# Nanobody substitutions against Bacillales PhoH

The starting design was a nanobody (VHH) modelled against PhoH, a phosphate starvation-inducible protein from Bacillales. Numbering runs sequentially along each chain, not by an antibody scheme.

Target sequence: MKVAILDNGYSFHHRFFQMEEFAYMYDDVLQIRQLHTYDLSQYDTLIVNDRMSLLLLKRYQSYFIKFLQEGKRLVVFGEVLDNWLPGVYWENSEVNFSWWVKEHGDLPLTANNIDHPLYQYVCLSDMKWHYHGTFKVPEGAKSLVDTPDGRSIIYTDDVSYNGELVITTLDPIFHIGLGFIDQSKPFLHGMAKWLKKEVRERTS

Starting design: QVQLQESGGGLVQPGGSLRLSCAASGTLIRESIMGWYRQAPGKERELVASISDTDITDYAESVEGRFTISRDNVKNTLYLQMNSLKPEDTAMYYCRDELFLSWGQGTQVTVSS

Predicted structure:
Amino acid sequence: MKVAILDNGYSFHHRFFQMEEFAYMYDDVLQIRQLHTYDLSQYDTLIVNDRMSLLLLKRYQSYFIKFLQEGKRLVVFGEVLDNWLPGVYWENSEVNFSWWVKEHGDLPLTANNIDHPLYQYVCLSDMKWHYHGTFKVPEGAKSLVDTPDGRSIIYTDDVSYNGELVITTLDPIFHIGLGFIDQSKPFLHGMAKWLKKEVRERTS
Amino acid sequence: QVQLQESGGGLVQPGGSLRLSCAASGTLIRESIMGWYRQAPGKERELVASISDTDITDYAESVEGRFTISRDNVKNTLYLQMNSLKPEDTAMYYCRDELFLSWGQGTQVTVSS
Repeated sequence: MKVAILDNGYSFHHRFFQMEEFAYMYDDVLQIRQLHTYDLSQYDTLIVNDRMSLLLLKRYQSYFIKFLQEGKRLVVFGEVLDNWLPGVYWENSEVNFSWWVKEHGDLPLTANNIDHPLYQYVCLSDMKWHYHGTFKVPEGAKSLVDTPDGRSIIYTDDVSYNGELVITTLDPIFHIGLGFIDQSKPFLHGMAKWLKKEVRERTS
Repeated sequence: QVQLQESGGGLVQPGGSLRLSCAASGTLIRESIMGWYRQAPGKERELVASISDTDITDYAESVEGRFTISRDNVKNTLYLQMNSLKPEDTAMYYCRDELFLSWGQGTQVTVSS
């Protein structure tokens, strides 16, 4: 029924949450340092923002696992290190954040599972700005954007846990909060619209 | 281009202290989120301390109360003060710029009697 998003308290997180443009994306902003104080049972979706503190994510690992065990949705932006989310396997990528300045540069990504509802709100080009790593796709999970080596930029997984994982390497909130790359906004709007539609349908 | 160079590692006896330094160039540490990671042989890297762009610090439970992260914005240098060192603190220590996801080269800390 409700969507919560985590705040780590970094300046770019604060700036992002001050923006009216994305306020529709979430119902509540939760401070991760205080995660133990919230009633998470009221939320259907929990968004783990990009660039969250690994120490705090590990400290609260059991809260994320319980949320998934209760059949709920966890959405994760950015790198996943040090096994804070078991079954999600990140691998660092070569530097690719300068491809747009190279002659004939491209980010050779491929759309997959194009019937997925997210593709009603975004296209592949909305997700081709850069990435810092890739994910292994668990058996039975659905990759939406593939790298040439058979890994994923974004996938959904409703088989590994009782709930659903939505996992992406992309870090739009960091970029938007810093004001560096407005190109990440179409992707984040598409994600927000899709997640809001899915929440309404699940609770009707 | 962000470059990070750690120093200050070495061999120390249990109960001893070391201060690690991480000199940064190509970025201003006062405007970044910085972390100290460590990697023991056969283990994954783990974050042990972080400092935010607003000077909020966080520590792994295994080092809390013994380690202190700090920075000198004039020297553009990150520090890790390590007190009451234990053999289990033996590892290669790395600094990282968490905004640009850039790693240093590492400095070895060995705690042995």

All structures were predicted, and every binding outcome was computed from them rather than measured.

The binder's Ile33 (CDR1) and Ser52 (CDR2) rested on target Tyr10, and framework Leu47 on target Leu54 and Leu55. In CDR2, Asp53 hydrogen-bonded to target Ser11, and Asp58 formed a salt bridge with target Arg33. In CDR3, Arg96 paired with target Glu79, Leu99 lay against target Phe12 and Phe174, and Leu101 against target Arg51, Glu79 and His132.

## I33E and L101F

With I33E and L101F, predicted binding deteriorated sharply relative to the starting design. The model could no longer place the binder reliably. A charge beside target Tyr10 or a bulky ring beside target His132 could each have been responsible.

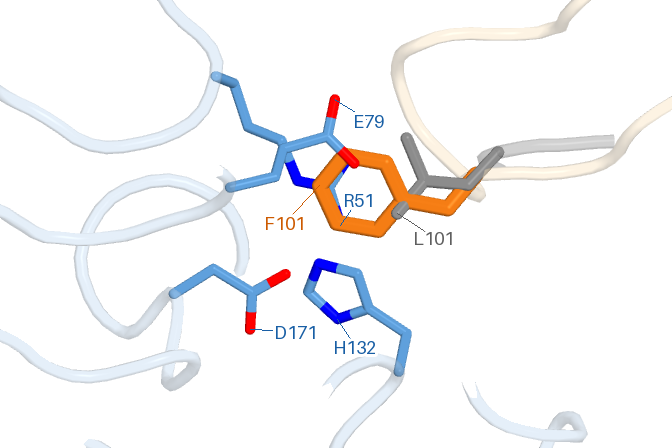
L101F near target Arg51, Glu79, His132 and Asp171, with the old side chain gray, the new one orange and target residues blue. Dashes in these pictures mark polar contacts in a single prediction; the discussion ignores those that don't recur across predictions.

## I56E and L101A

The model indicated severely impaired binding for I56E with L101A. The binder's Ile56, in CDR2, had only grazed target Arg33. Glutamate might have paired with that arginine, while alanine removed most of Leu101's packing surface. No dependable complex emerged, and the effects could not be separated.

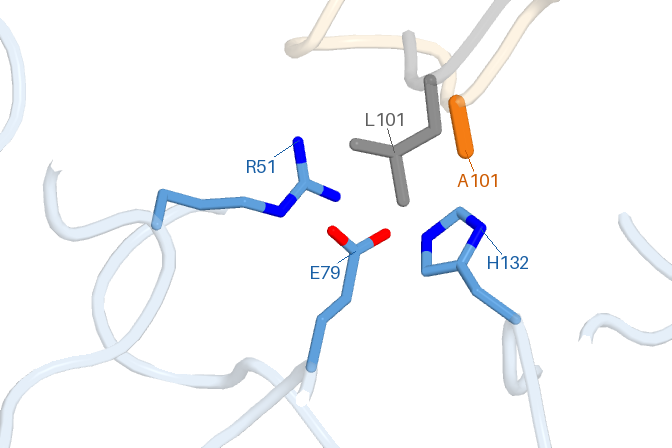
L101A with target Arg51, Glu79 and His132.

## S50K

With S50K, the binder was predicted to grip the target far worse. Its small CDR2 serine had brushed target Ser53 and Leu55, and the lysine variant had no trustworthy placement. A long, charged side chain probably lacked room there.

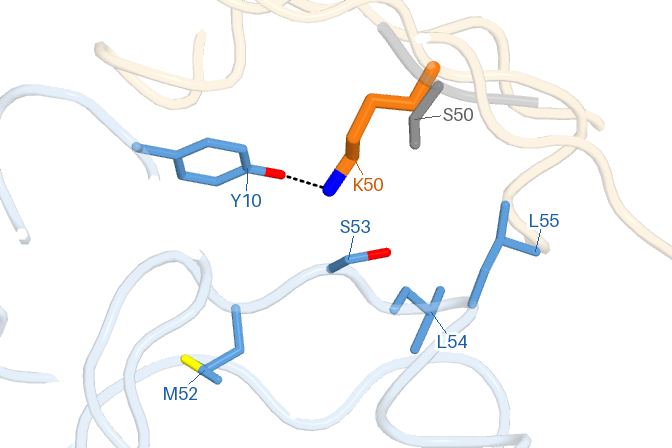
S50K among target Tyr10, Met52, Ser53, Leu54 and Leu55.

## I33T

After I33T, the complex was expected to form less readily. Threonine still met target Tyr10, but being smaller and more polar than isoleucine, it presumably covered the ring less well.

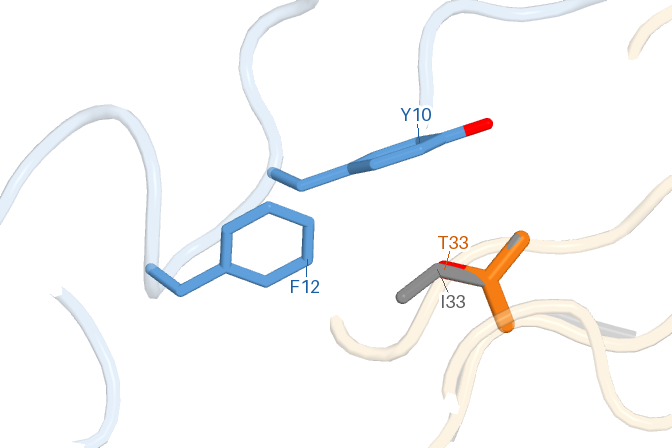
I33T beside target Tyr10 and Phe12.

## T57I and L99I

With T57I and L99I, predicted binding stayed about level with the best design so far, still the starting one. Binder position 57, in CDR2, made no consistent contact either way. Ile99 kept leucine's packing against target Phe12 and Phe174 and its backbone hydrogen bond to target Arg51. Neither substitution was retained.

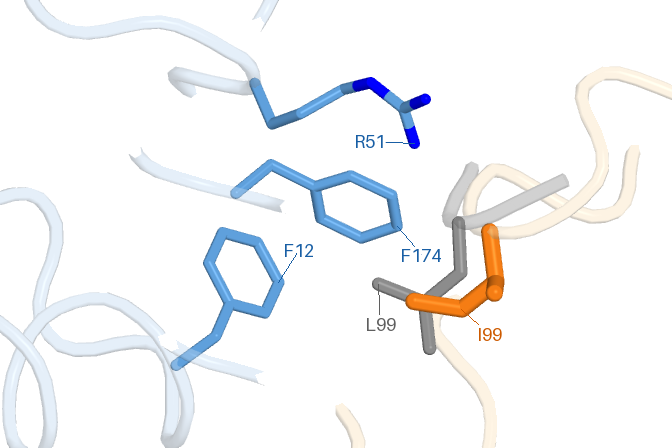
L99I with target Phe12, Arg51 and Phe174.

## I56R

For I56R, the model indicated improved binding. Where isoleucine had scarcely reached target Arg33, arginine packed against it despite their shared positive charge. Arginines can stack their flat guanidinium groups, and the binder's nearby Asp58 may have eased the repulsion. This variant became the best design so far.

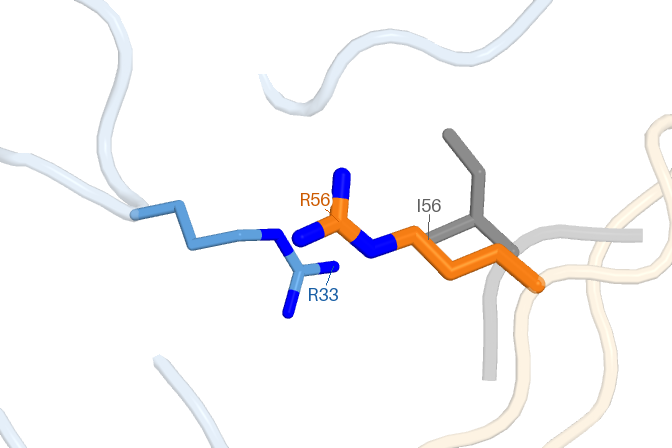
I56R next to target Arg33.

## I33L

With I33L, the binder's predicted grip weakened. Its Ile33 by then touched both Tyr10 and Phe12 of the target, as did leucine, but binder Asp53 lost its hydrogen bond to the backbone of target Ser11. Leucine's different branching may have nudged the neighbouring loop.

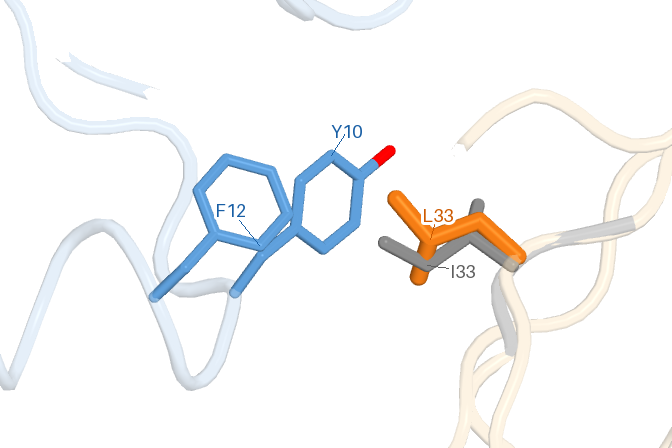
I33L against target Tyr10 and Phe12.

## R56L and F100M

After R56L and F100M, the complex was expected to form much less readily. Leu56 merely skimmed target Gly9 and Arg33, giving up the arginine's packing. In CDR3, Met100 lost the faint contact that phenylalanine had made with target His132. Either loss could have contributed.

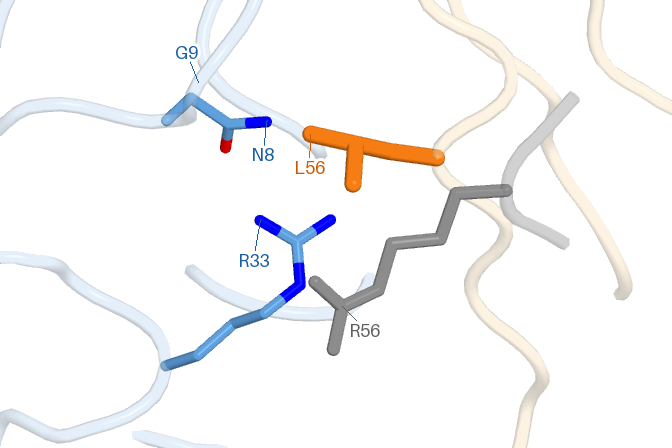
R56L near target Asn8, Gly9 and Arg33.

## L101P

With L101P, predicted binding fell far below the best design so far. Leucine had rested on target Arg51 and His132, whereas proline left the binder's position uncertain. Proline has less reach and constrains the backbone, which may have distorted CDR3.

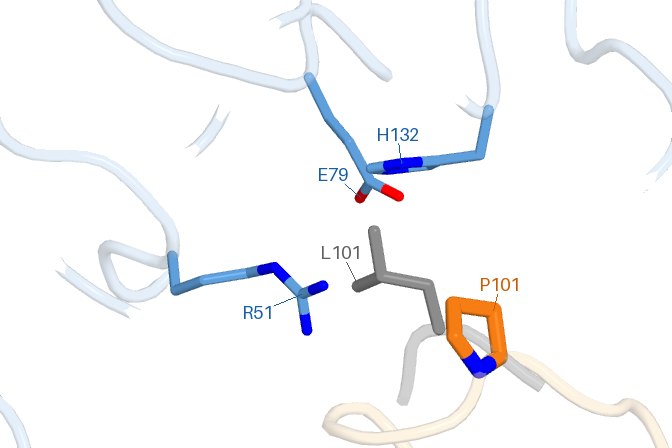
L101P with target Arg51, Glu79 and His132.

## R96K and F100W

The model indicated improved binding for R96K with F100W. Lys96 preserved the salt bridge to target Glu79. Trp100 lay against target Phe174, where phenylalanine had only brushed target His132, and binder Leu101 regained contact with target Glu79. The larger ring plausibly buried more hydrophobic surface, but neither substitution was tested alone. Both joined Arg56 in the best design so far.

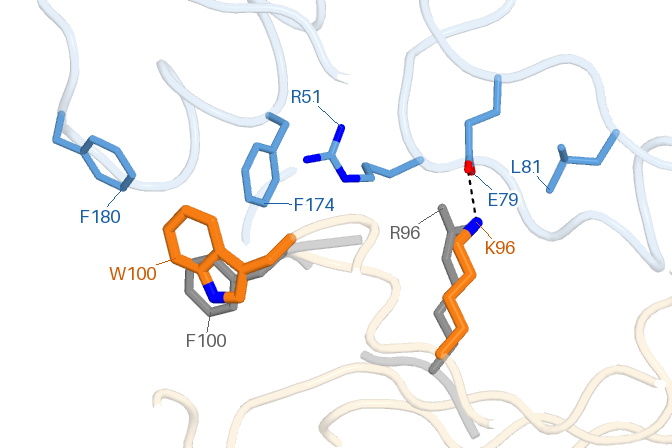
R96K and F100W with target Arg51, Glu79, Leu81, Phe174 and Phe180.

## L101W

With L101W, the binder was predicted to hold the target far less well, and its placement became unreliable. Tryptophan was probably too large for the space leucine had filled among target Arg51, Glu79 and His132.

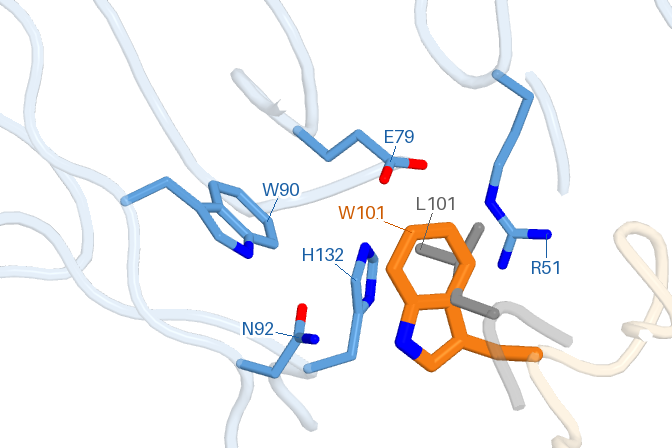
L101W among target Arg51, Glu79, Trp90, Asn92 and His132.

## I33R

After I33R, the complex was expected to form far less readily. The new arginine packed against and hydrogen-bonded to target Tyr10, but left target Phe12 and approached the target's own positively charged Arg33. The binder lost a hydrogen bond from Asp53 to target Ser11 and the salt bridge from Asp58 to target Arg33. New contacts with target Leu55, Leu81 and Asp82 suggested that it had shifted, without making up the loss.

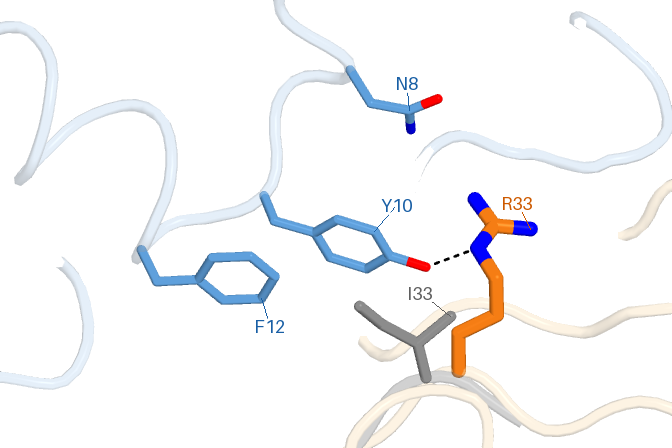
I33R near target Asn8, Tyr10 and Phe12.

## L99F

With L99F, predicted binding was essentially unchanged from the best design so far. Phenylalanine kept leucine's contacts and also reached target Leu178. The contacts did not explain why this brought no gain, and leucine was kept.

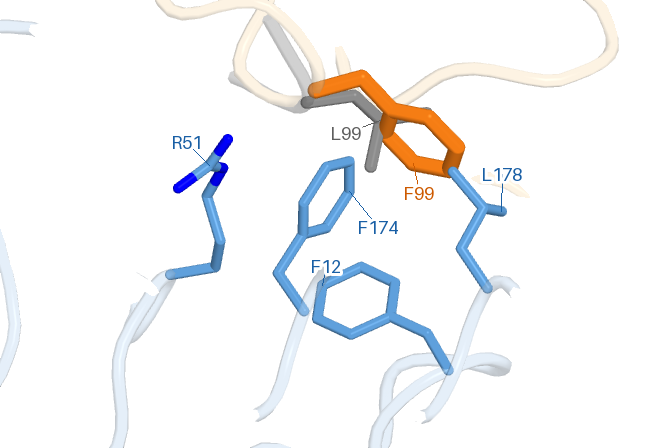
L99F with target Phe12, Arg51, Phe174 and Leu178.

## D58Y

For D58Y, the model indicated greatly impaired binding and found no reliable arrangement. Tyrosine could not replace the salt bridge to target Arg33, and probably left that residue's repulsion with binder Arg56 unbalanced.

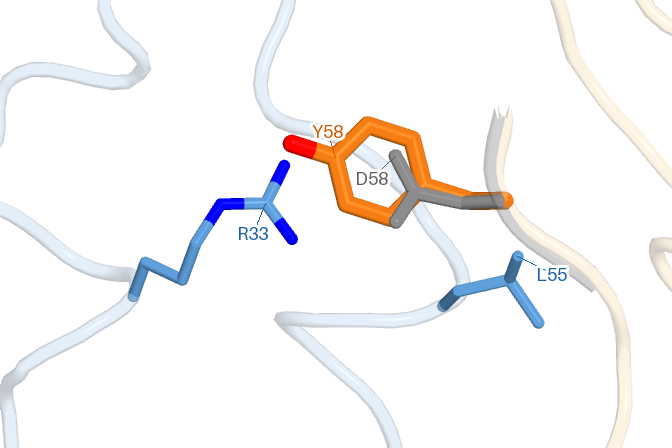
D58Y laid onto the earlier design's pose, with target Arg33 and Leu55.

## L101D

With L101D, the predicted grip was much poorer, and the binder had no well-defined position. Aspartate gave up leucine's nonpolar packing and would have brought a negative charge near target Glu79, which the adjacent target Arg51 apparently could not offset.

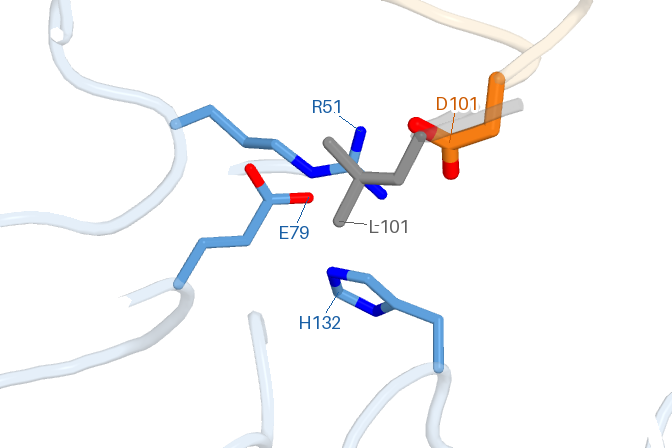
L101D beside target Arg51, Glu79 and His132.

## L99M

After L99M, the complex was expected to form more readily. Methionine kept the packing on target Phe12 and Phe174 and the backbone hydrogen bond to target Arg51, and added target Leu178. Phenylalanine had reached that residue without benefit, so methionine's flexible, unbranched chain may simply have fitted better. The substitution was kept.

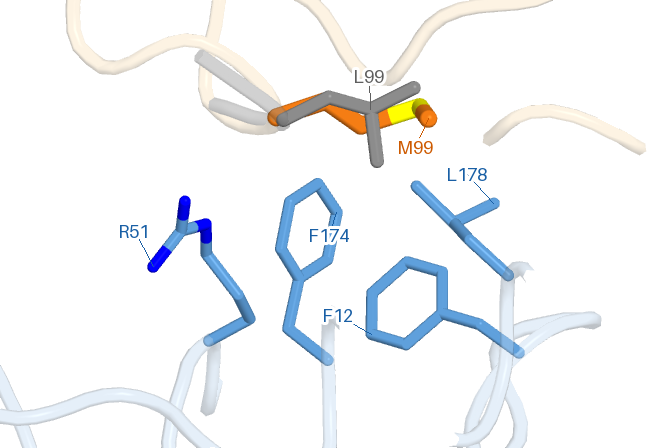
L99M with target Phe12, Arg51, Phe174 and Leu178.

## The final design

The best design overall carried I56R, R96K, L99M and F100W. It was predicted to bind far better than the starting design, through a confidently modelled interface.

Final design: QVQLQESGGGLVQPGGSLRLSCAASGTLIRESIMGWYRQAPGKERELVASISDTDRTDYAESVEGRFTISRDNVKNTLYLQMNSLKPEDTAMYYCKDEMWLSWGQGTQVTVSS

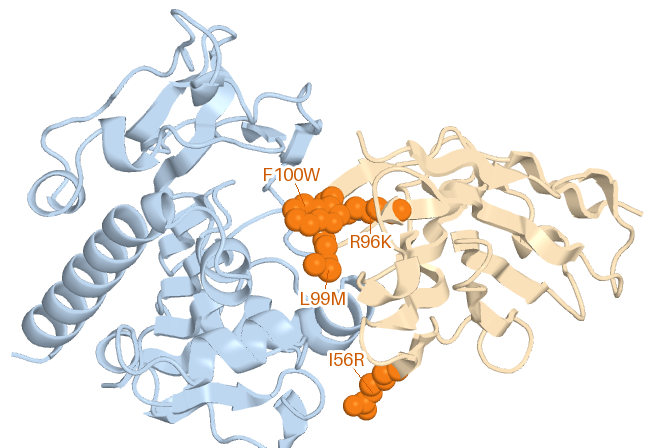
The final complex, with the target pale blue, the binder pale orange and side chains that differ from the start as orange spheres.

## What the predictions favored

The predictions favored large hydrophobic CDR3 side chains on the target patch of Phe12, Phe174, Leu178 and Phe180: a flexible methionine at binder position 99, and tryptophan at 100, which arrived together with Lys96. Around these, they favored a positive charge at binder position 96 facing target Glu79, Asp58 and Arg56 together at target Arg33, and intact hydrogen bonds from binder Asp53 to target Ser11.

Elsewhere, the original nonpolar shapes fared best. Binder Ile33, on target Tyr10 and Phe12, outperformed threonine, leucine and arginine. Binder Leu101, against target Arg51, Glu79 and His132, far outperformed proline, tryptophan and aspartate. The predictions argued against replacing either residue, removing the negative charge at binder position 58, or putting a long, charged side chain at 50.